Shaping a Minibinder Against a RelE/ParE Family Toxin

The target is a RelE/ParE family toxin from a type II toxin-antitoxin system of Flavobacteriales, and the sequence used here may represent one domain of the protein. The site of interest spans helices, strands and the loops between them.

Target sequence: MDEVKIIWTNIAIAQRNKVFDYWNDRNKSTTYSKKINIAIYEKIDILKTNPLAGNCGDLKPFRILYLGNFSLVYRYSESVIYIIAFWDNRQNPSKLKKTLGL

The binder is a 67-residue miniprotein with three helices.

Starting binder sequence: QKYWFDLTEEEQEELQSEMVREHLAAARRLAKSGDEDDRAFARFLLRQFRKDPEARERFLRFLRELQ

This is the structural model for those sequences.
Amino acid sequence: MDEVKIIWTNIAIAQRNKVFDYWNDRNKSTTYSKKINIAIYEKIDILKTNPLAGNCGDLKPFRILYLGNFSLVYRYSESVIYIIAFWDNRQNPSKLKKTLGL
Amino acid sequence: QKYWFDLTEEEQEELQSEMVREHLAAARRLAKSGDEDDRAFARFLLRQFRKDPEARERFLRFLRELQ
Repeated sequence: MDEVKIIWTNIAIAQRNKVFDYWNDRNKSTTYSKKINIAIYEKIDILKTNPLAGNCGDLKPFRILYLGNFSLVYRYSESVIYIIAFWDNRQNPSKLKKTLGL
Repeated sequence: QKYWFDLTEEEQEELQSEMVREHLAAARRLAKSGDEDDRAFARFLLRQFRKDPEARERFLRFLRELQ
């Protein structure tokens, strides 16, 4: 069985790195960002074995996995998981749908 | 595992360039798919790319280096 490949879009990378930068500066410590990063890779590991684990809801064709105050928005196609957003859940939900063109 | 923010500026730049390259390669592959849903997703990926000027600039540098 072939491995599932993970591809991050440039927007998802920027969103994640902004969150890391914000909390590193605010806390004067990388501890929280490391915890977030660990949670991200734990969710990615779940997706590698169960790509359809995320909820579709009204985000079709995209799926969402929750990780505390954040979410991974992704699409699975042809053994590739495309991470298309790393989202701060405290933002207006309408903003996420608009960002995704929904 | 090394964290993004533990990397040197040069290491971060190299990693970002690789991620942009993978993003573009994926969009090109999906654009050639016989499945319209894949082609639509390729167009979505390219729109996401255009929303980040830094990623777009890395792409243009990459193209210049291939010439």

On the target, a strand running from Lys5 to Trp8 leads through Thr9 into a helix that carries Asn10, Ile11, Ile13, Asn17, Phe20 and Asp21. Further helical surface comes from Thr30, Ser33, Lys34 and Asn37. Other strands present Arg75, Ser77, Tyr82 and Ile84, and loops add Pro61, Phe62 and Glu78.

Every structure and every effect on binding described here is computed rather than measured. Each mutant is built on the running best and compared with it. At first that is the starting design, which cannot be placed on the target with confidence.

The first mutant carries E9P, in binder helix 1. Its predicted affinity stays about the same. Proline removes a negative charge and restricts the backbone, but neither version has a reliable binding mode, so there are no contacts to interpret. The starting design remains the running best.

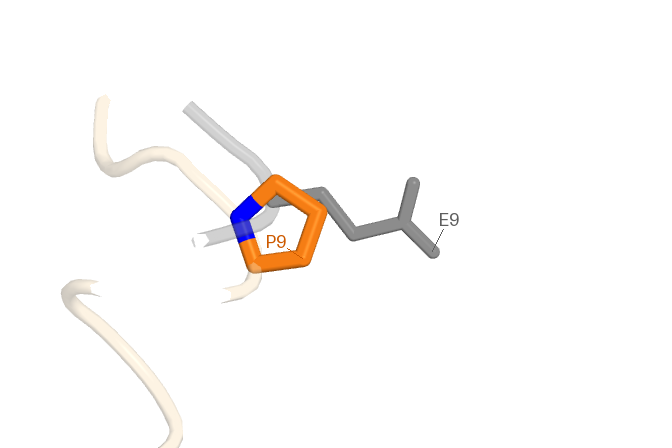
Close-up of E9P, with no target residue near enough to draw; in the close-ups the old side chain is gray, the new one orange and target residues blue. Throughout, dashed lines are the polar contacts of just the one model drawn; only those that persist from model to model count as bonds in the text.

Once A26V is made, also in helix 1, the binder is expected to grip the target more loosely than the running best does. Its placement is uncertain both before and after. Valine is bulkier than alanine and less suited to a helix, and either property might be responsible. Binder Ala26 stays.

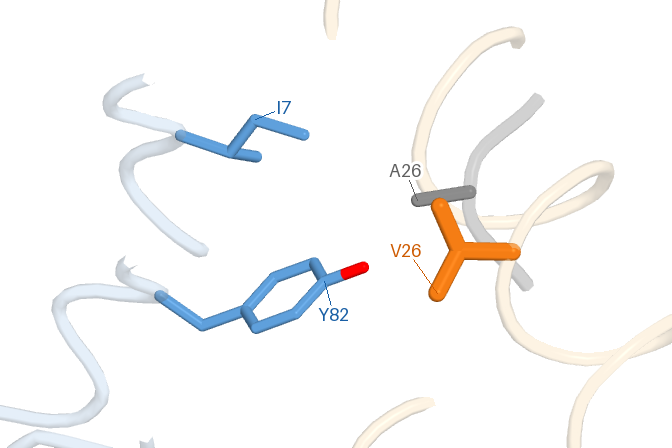
The A26V substitution, with target Ile7 and Tyr82.

In comparison to the running best, the binder carrying R29E shows essentially no change in predicted affinity. Reversing this charge on helix 1 leaves the binding mode unresolved, so the result says little about the surroundings of the side chain. The substitution is not kept.

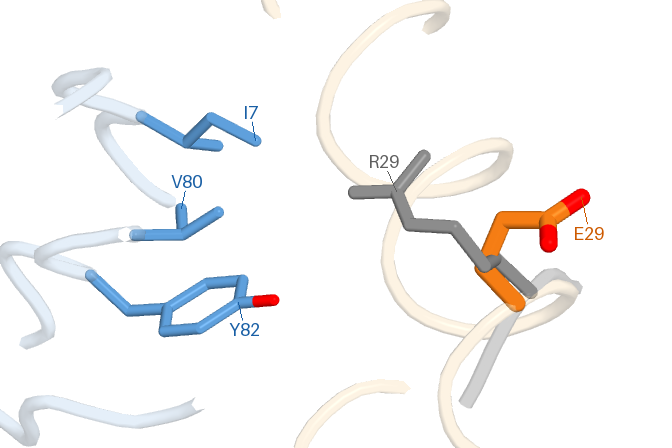
The R29E substitution, with target Ile7, Val80 and Tyr82.

The H23N mutant is predicted to be a better binder than the running best, and the complex now takes on a definite arrangement. From helix 1, binder Asn23 hydrogen bonds to the backbone of target Trp8 and Asn10 and rests against target Thr9. An asparagine amide offers both a donor and an acceptor on a short side chain, which probably matches this stretch of backbone better than the histidine ring does. H23N is carried forward.

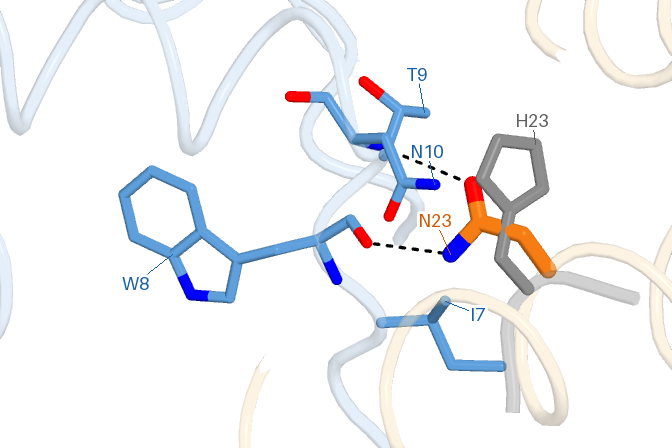
The H23N substitution, with target Ile7, Trp8, Thr9 and Asn10.

The next substitution is F5W, in the loop near the binder's N terminus, and predicted affinity stays about level. Binder Phe5 lies against target Phe20, Thr30, Ser33 and Lys34, and tryptophan meets the same residues. Elsewhere, binder Met19 settles against target Trp8. The patch around target Phe20 appears to accept either aromatic ring without rewarding the larger one, and phenylalanine is retained.

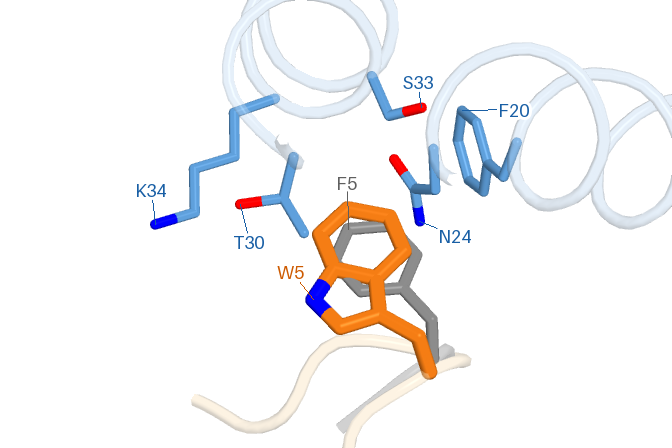
The F5W substitution, with target Phe20, Asn24, Thr30, Ser33 and Lys34.

Once E22L and R29I are made together in helix 1, the binder is expected to hold the target more loosely than the running best does. Beforehand, binder Glu22 forms a salt bridge with target Lys5 and leans on target Ile7, while binder Arg29 only grazes target Ile7 and Tyr82. Afterward, the binder can no longer be positioned reliably. Leucine cannot pair with a lysine's charge, which is a plausible cause, but the effects of the two substitutions cannot be separated. Neither is kept.

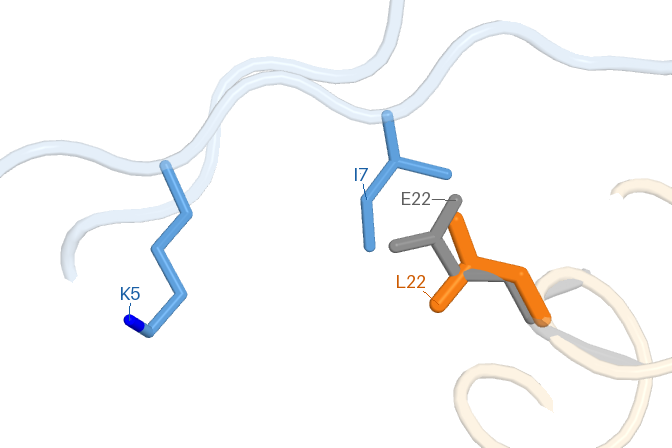
The E22L substitution, with target Lys5 and Ile7.

Compared with the running best, the binder carrying F41D shows a large loss of predicted affinity. Binder Phe41, on helix 2, sits against target Phe62, Arg75, Tyr82 and Ile84, whereas the aspartate mutant has no dependable binding mode. Target Arg75 might look like a partner for an acid, but the rest of this patch is aromatic or aliphatic. The likely problem is that aspartate gives up nonpolar contact and brings in a charge that is costly to remove from water. The mutant is discarded.

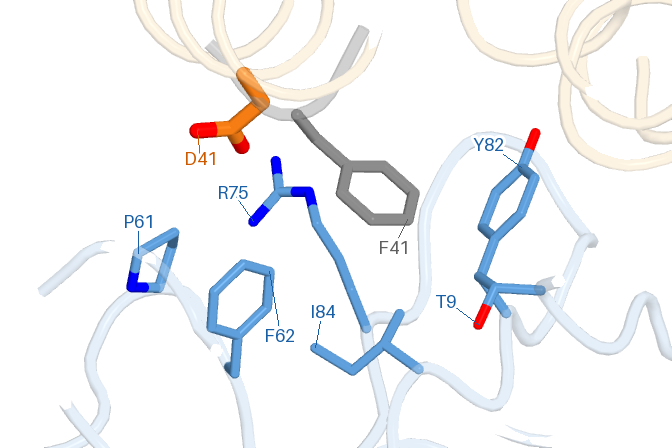
The F41D mutant laid onto the earlier design's pose, with target Thr9, Pro61, Phe62, Arg75, Tyr82 and Ile84.

The A26I mutant is predicted to be a far worse binder than the running best. Binder Ala26 touches target Tyr82, and with isoleucine in its place the arrangement of the complex becomes uncertain. Valine and isoleucine have now both been unfavorable here. Both branch at the beta carbon, which suggests that there is little room for bulk close to the backbone, or that helix 1 depends on alanine's strong helical preference. Alanine is kept.

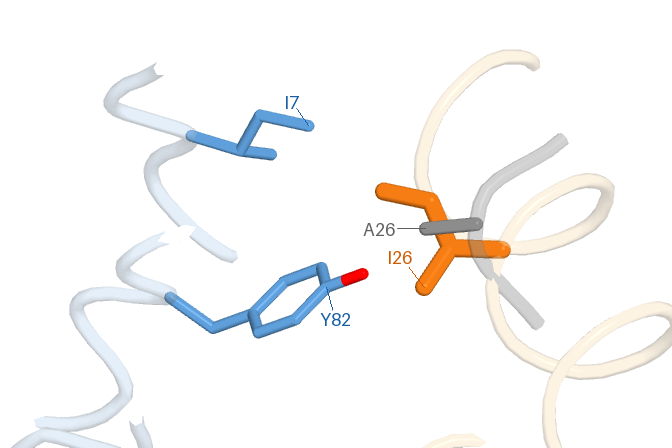
The A26I substitution, with target Ile7 and Tyr82.

Predicted affinity for the M19V mutant goes up sharply. Binder Met19, on helix 1, only brushes target Trp8 and Asn10, but valine fits against target Asn10 and Ile13. Contacts also appear farther away, between binder Trp4 and target Phe20 and between binder Phe44 and target Ile11. The compact side chain may let the whole binder seat more closely. Valine was unfavorable at binder position 26 in the same helix, so its value evidently depends on its surroundings. M19V joins the running best.

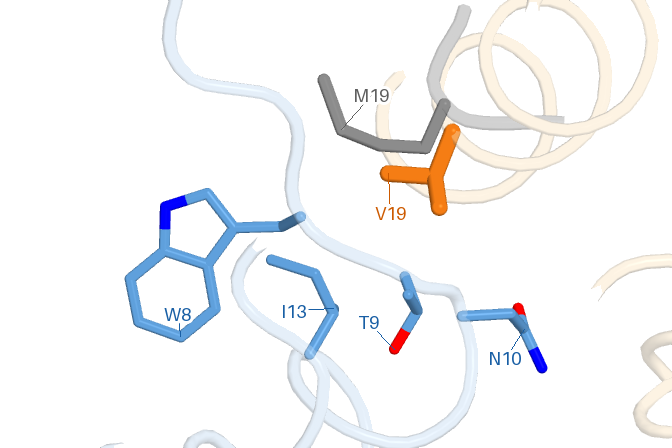
The M19V substitution, with target Trp8, Thr9, Asn10 and Ile13.

With W4L made in the N-terminal loop, the binder is expected to grip more loosely than the running best does. Binder Trp4 lies across target Asn17 and Phe20 and hydrogen bonds to target Asp21. Leucine keeps only the contact with Asn17, and a new hydrogen bond from binder Gln16 to target Asn10 does not make up the difference. The indole probably suits this spot because it combines a broad face with an NH donor, both of which leucine's side chain lacks. Tryptophan stays.

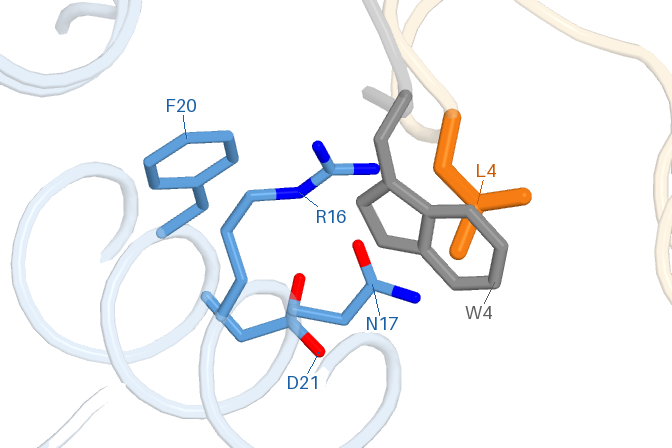
The W4L substitution, with target Arg16, Asn17, Phe20 and Asp21.

Relative to the running best, the binder carrying L45T shows a large loss of computed affinity. Binder Leu45 reaches from helix 2 to target Thr9, while threonine makes no lasting contact with the target. The disturbance spreads: binder Trp4 loses target Phe20, binder Phe41 loses target Arg75, and binder Phe44 leaves target Ile84 and meets Thr99 and Gly101. A shorter, more polar side chain seems unable to hold helix 2 in the same position. The substitution is dropped.

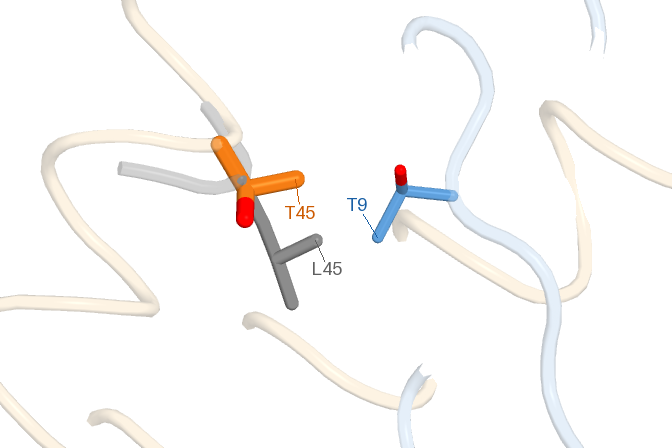
The L45T substitution, with target Thr9.

The mutant combining F41L in helix 2 with F59A in helix 3 is predicted to be a better binder than the running best. Binder Leu41 keeps the phenylalanine's contacts with target Arg75, Tyr82 and Ile84 but gives up Thr9 and Phe62. Binder Phe44 picks up target Thr9, and binder Trp4 loses target Phe20. Binder position 59 has no persistent contact in either form. The contacts do not readily explain the gain, and neither substitution can be credited alone. Taken with F41D, the result suggests that position 41 needs to be nonpolar but need not be aromatic. Both substitutions are carried forward.

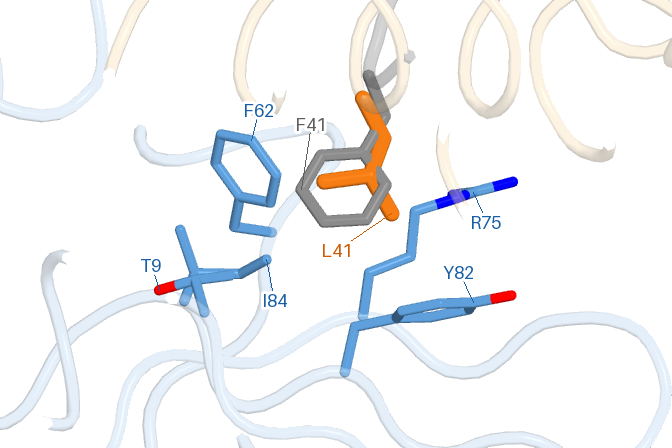
The F41L substitution, with target Thr9, Phe62, Arg75, Tyr82 and Ile84.

For the mutant with L30H in helix 1 and L45M in helix 2, predicted affinity goes down. Binder His30 keeps the leucine's contact with target Tyr82 and adds a hydrogen bond to it, while binder Met45 reaches that tyrosine as well as target Thr9. Binder Ala26 and Arg29 also engage the tyrosine, and Arg29 forms a salt bridge with target Glu78. However, binder Leu41 loses target Ile84, and binder Gln48 and Asp52 lose their hydrogen bonds to target Asn10. The gains around Tyr82 may come at the expense of more valuable contacts around Asn10, although it is unclear which substitution is responsible. Neither is kept.

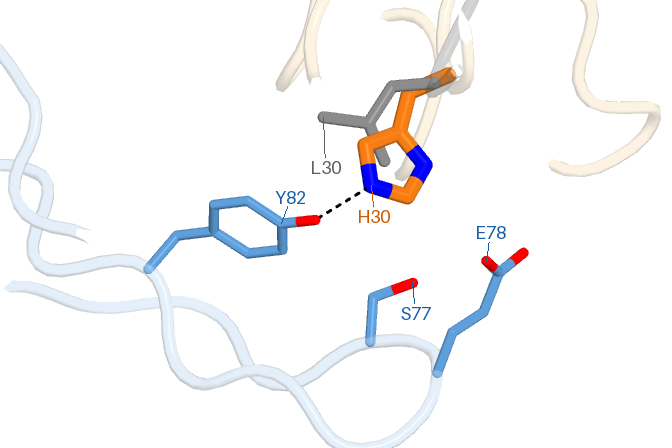
The L30H substitution, with target Ser77, Glu78 and Tyr82.

When E9P is made again, now on the current running best, the binder is expected to grip about as tightly as before. Neither glutamate nor proline at binder position 9 stays in contact with the target. The position lies near the start of helix 1, where proline is generally easier to accommodate than in mid-helix, and this may explain why it is neutral on both occasions. Glutamate remains.

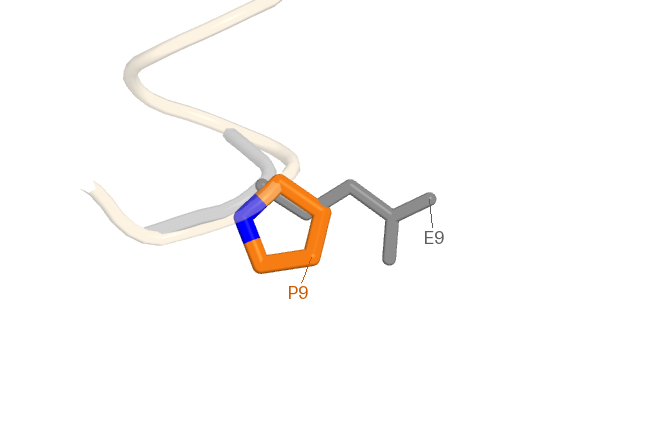
The E9P substitution, with no target residue near enough to draw.

In comparison to the running best, the binder carrying Y3P and D37E shows a loss of predicted affinity. In the N-terminal loop, binder Tyr3 rests on target Lys34 and Asn37, whereas proline only skims Asn37. In helix 2, binder Glu37 keeps the aspartate's contact with target Pro61 and adds a salt bridge to target Arg75. Binder Asp6 also pairs with target Lys34, and the backbone of binder Gln1 hydrogen bonds to target Asn37. Exposed polar interactions compete with water and may not repay the loss of the tyrosine ring, though neither substitution is tested alone. Both are set aside.

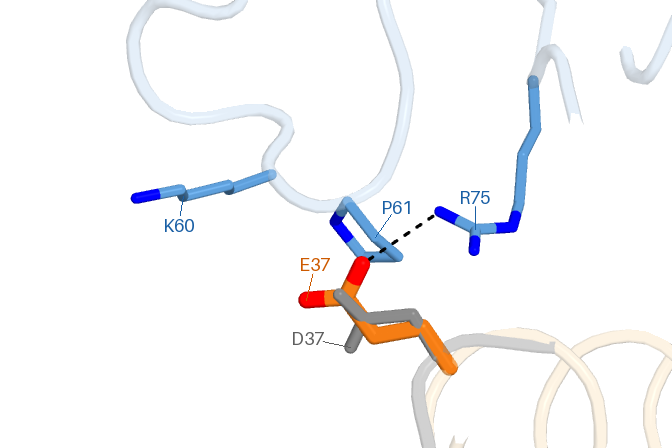
The D37E substitution, with target Lys60, Pro61 and Arg75.

Made on this later background, the F5W mutant is predicted to be about as good a binder as the running best. Tryptophan retains the contacts with target Phe20, Thr30, Ser33 and Lys34 and extends to Asn24, while binder Trp4 gains a hydrogen bond to target Asp21. As before, added contact brings no clear advantage, perhaps because phenylalanine already covers the useful part of the patch. Binder Phe5 stays.

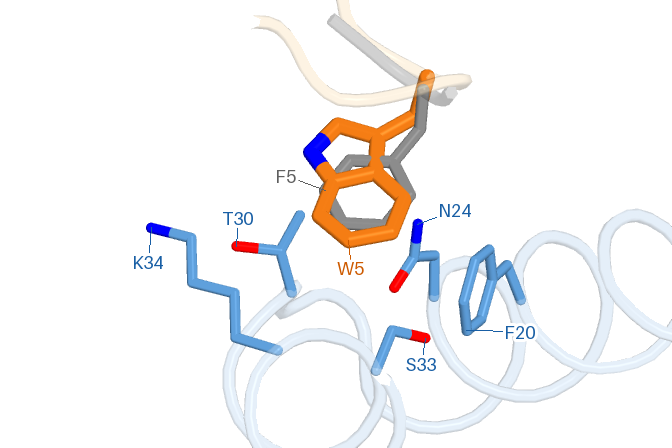
The F5W substitution, with target Phe20, Asn24, Thr30, Ser33 and Lys34.

Predicted affinity for the N23E mutant falls steeply. Binder Glu23 still touches target Thr9 and hydrogen bonds to the backbone of target Asn10, but the bond to the backbone of target Trp8 is gone. Binder Gln48 also lets go of target Asn10, and binder Phe44 of target Thr9. New contacts from binder Ala26 to target Tyr82 and from binder Leu41 to target Phe62 do not compensate. Glutamate is longer than asparagine, and its carboxylate can accept hydrogen bonds but cannot donate them. Since histidine also fares worse than asparagine, the position appears to need both the size and the bonding pattern of the small amide. Asparagine is retained.

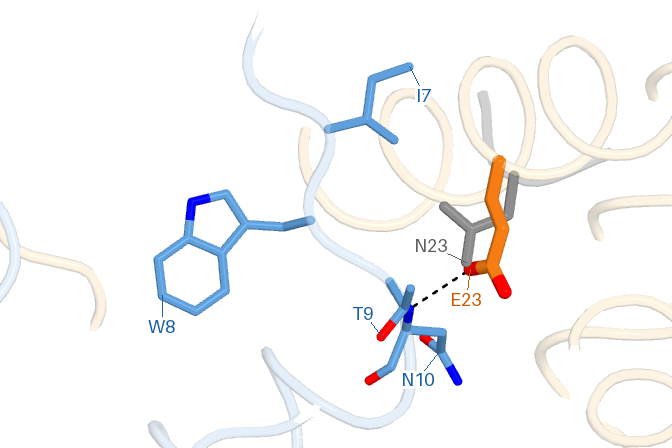
The N23E substitution, with target Ile7, Trp8, Thr9 and Asn10.

Once Q16L is made in helix 1, the binder is expected to grip the target more tightly than the running best does. Binder Gln16 has no consistent partner on the target, and leucine makes only light contact with target Ile13 and Asn17. Meanwhile binder Trp4 regains its contact with target Phe20 and its hydrogen bond to target Asp21, although binder Leu41 loses target Arg75. The benefit may therefore be partly indirect, with a nonpolar side chain helping the tryptophan to settle on the target helix. Q16L is carried forward.

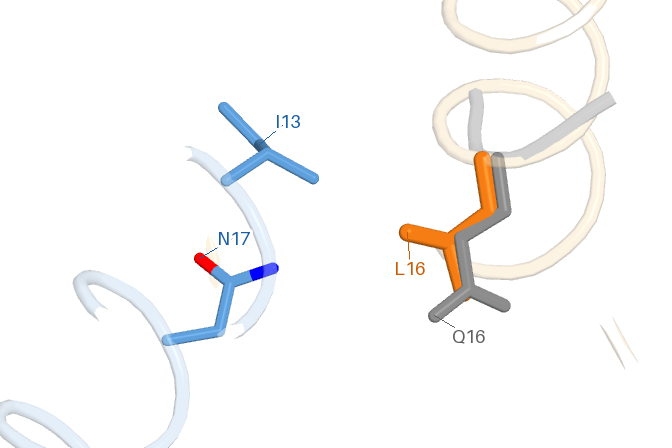
The Q16L substitution, with target Ile13 and Asn17.

The mutant combining E22Q and L45Q is predicted to be a worse binder than the running best. Binder Gln22 keeps neither the salt bridge to target Lys5 nor the contact with target Ile7. Binder Gln45 still touches target Thr9, and binder Leu41 recovers target Arg75, but binder Leu41 and Phe44 both lose target Ile84, and binder Gln48 loses its hydrogen bond to the backbone of target Asn10. Either the missing charge at position 22 or the added polarity at position 45 could be the cause, and both readings agree with earlier mutants. Neither substitution is kept.

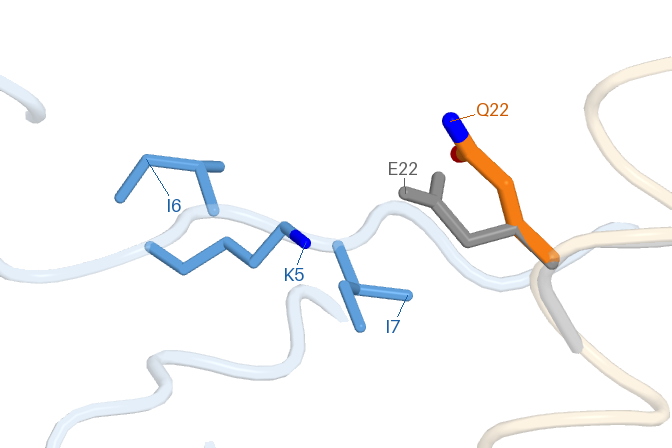
The E22Q substitution, with target Lys5, Ile6 and Ile7.

The best design overall carries Q16L, M19V, H23N, F41L and F59A. It is predicted to bind far better than the starting design, and its interface is modelled with confidence.

Final binder sequence: QKYWFDLTEEEQEELLSEVVRENLAAARRLAKSGDEDDRALARFLLRQFRKDPEARERALRFLRELQ

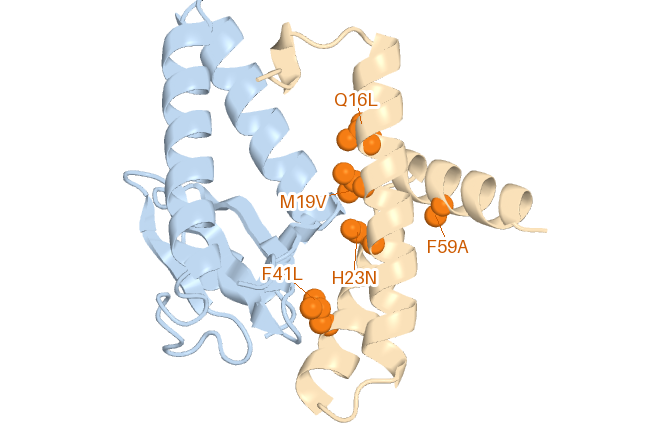
The whole final complex, with the target in pale blue, the binder in pale orange and the side chains that differ from the start as orange spheres.

The predictions favor a binder organized around the target segment from Trp8 to Ile11. They favor asparagine at binder position 23, bonded to the target backbone, and a compact valine at position 19 against target Asn10 and Ile13, with leucine nearby at position 16. Binder Phe44, Leu45, Gln48, Phe49 and Asp52 gather around the same segment, with Gln48 bonding to the backbone of target Asn10 and Ile11. At position 45, leucine is clearly preferred to threonine, while methionine and glutamine appear only in double mutants that lose predicted affinity.

Around this center, the predictions favor a nonpolar side chain at binder position 41 against target Tyr82 and Ile84, and a small alanine at position 26. On the target's helices they favor an aromatic binder loop, with tryptophan at position 4, phenylalanine or tryptophan at position 5, and probably tyrosine at position 3. An acid at binder position 22 facing target Lys5 also seems useful, though that evidence comes from paired substitutions. Binder Asp35 and Asp38 pair with target Arg75 in the final model, but their contribution is untested.

The predictions disfavor aspartate at binder position 41, beta-branched side chains at position 26, histidine or glutamate at position 23, and leucine in place of the indole at position 4. They also give little reason to add contacts for their own sake, since the mutants that gain contact with target Tyr82 while loosening their hold on target Asn10 are expected to bind more weakly.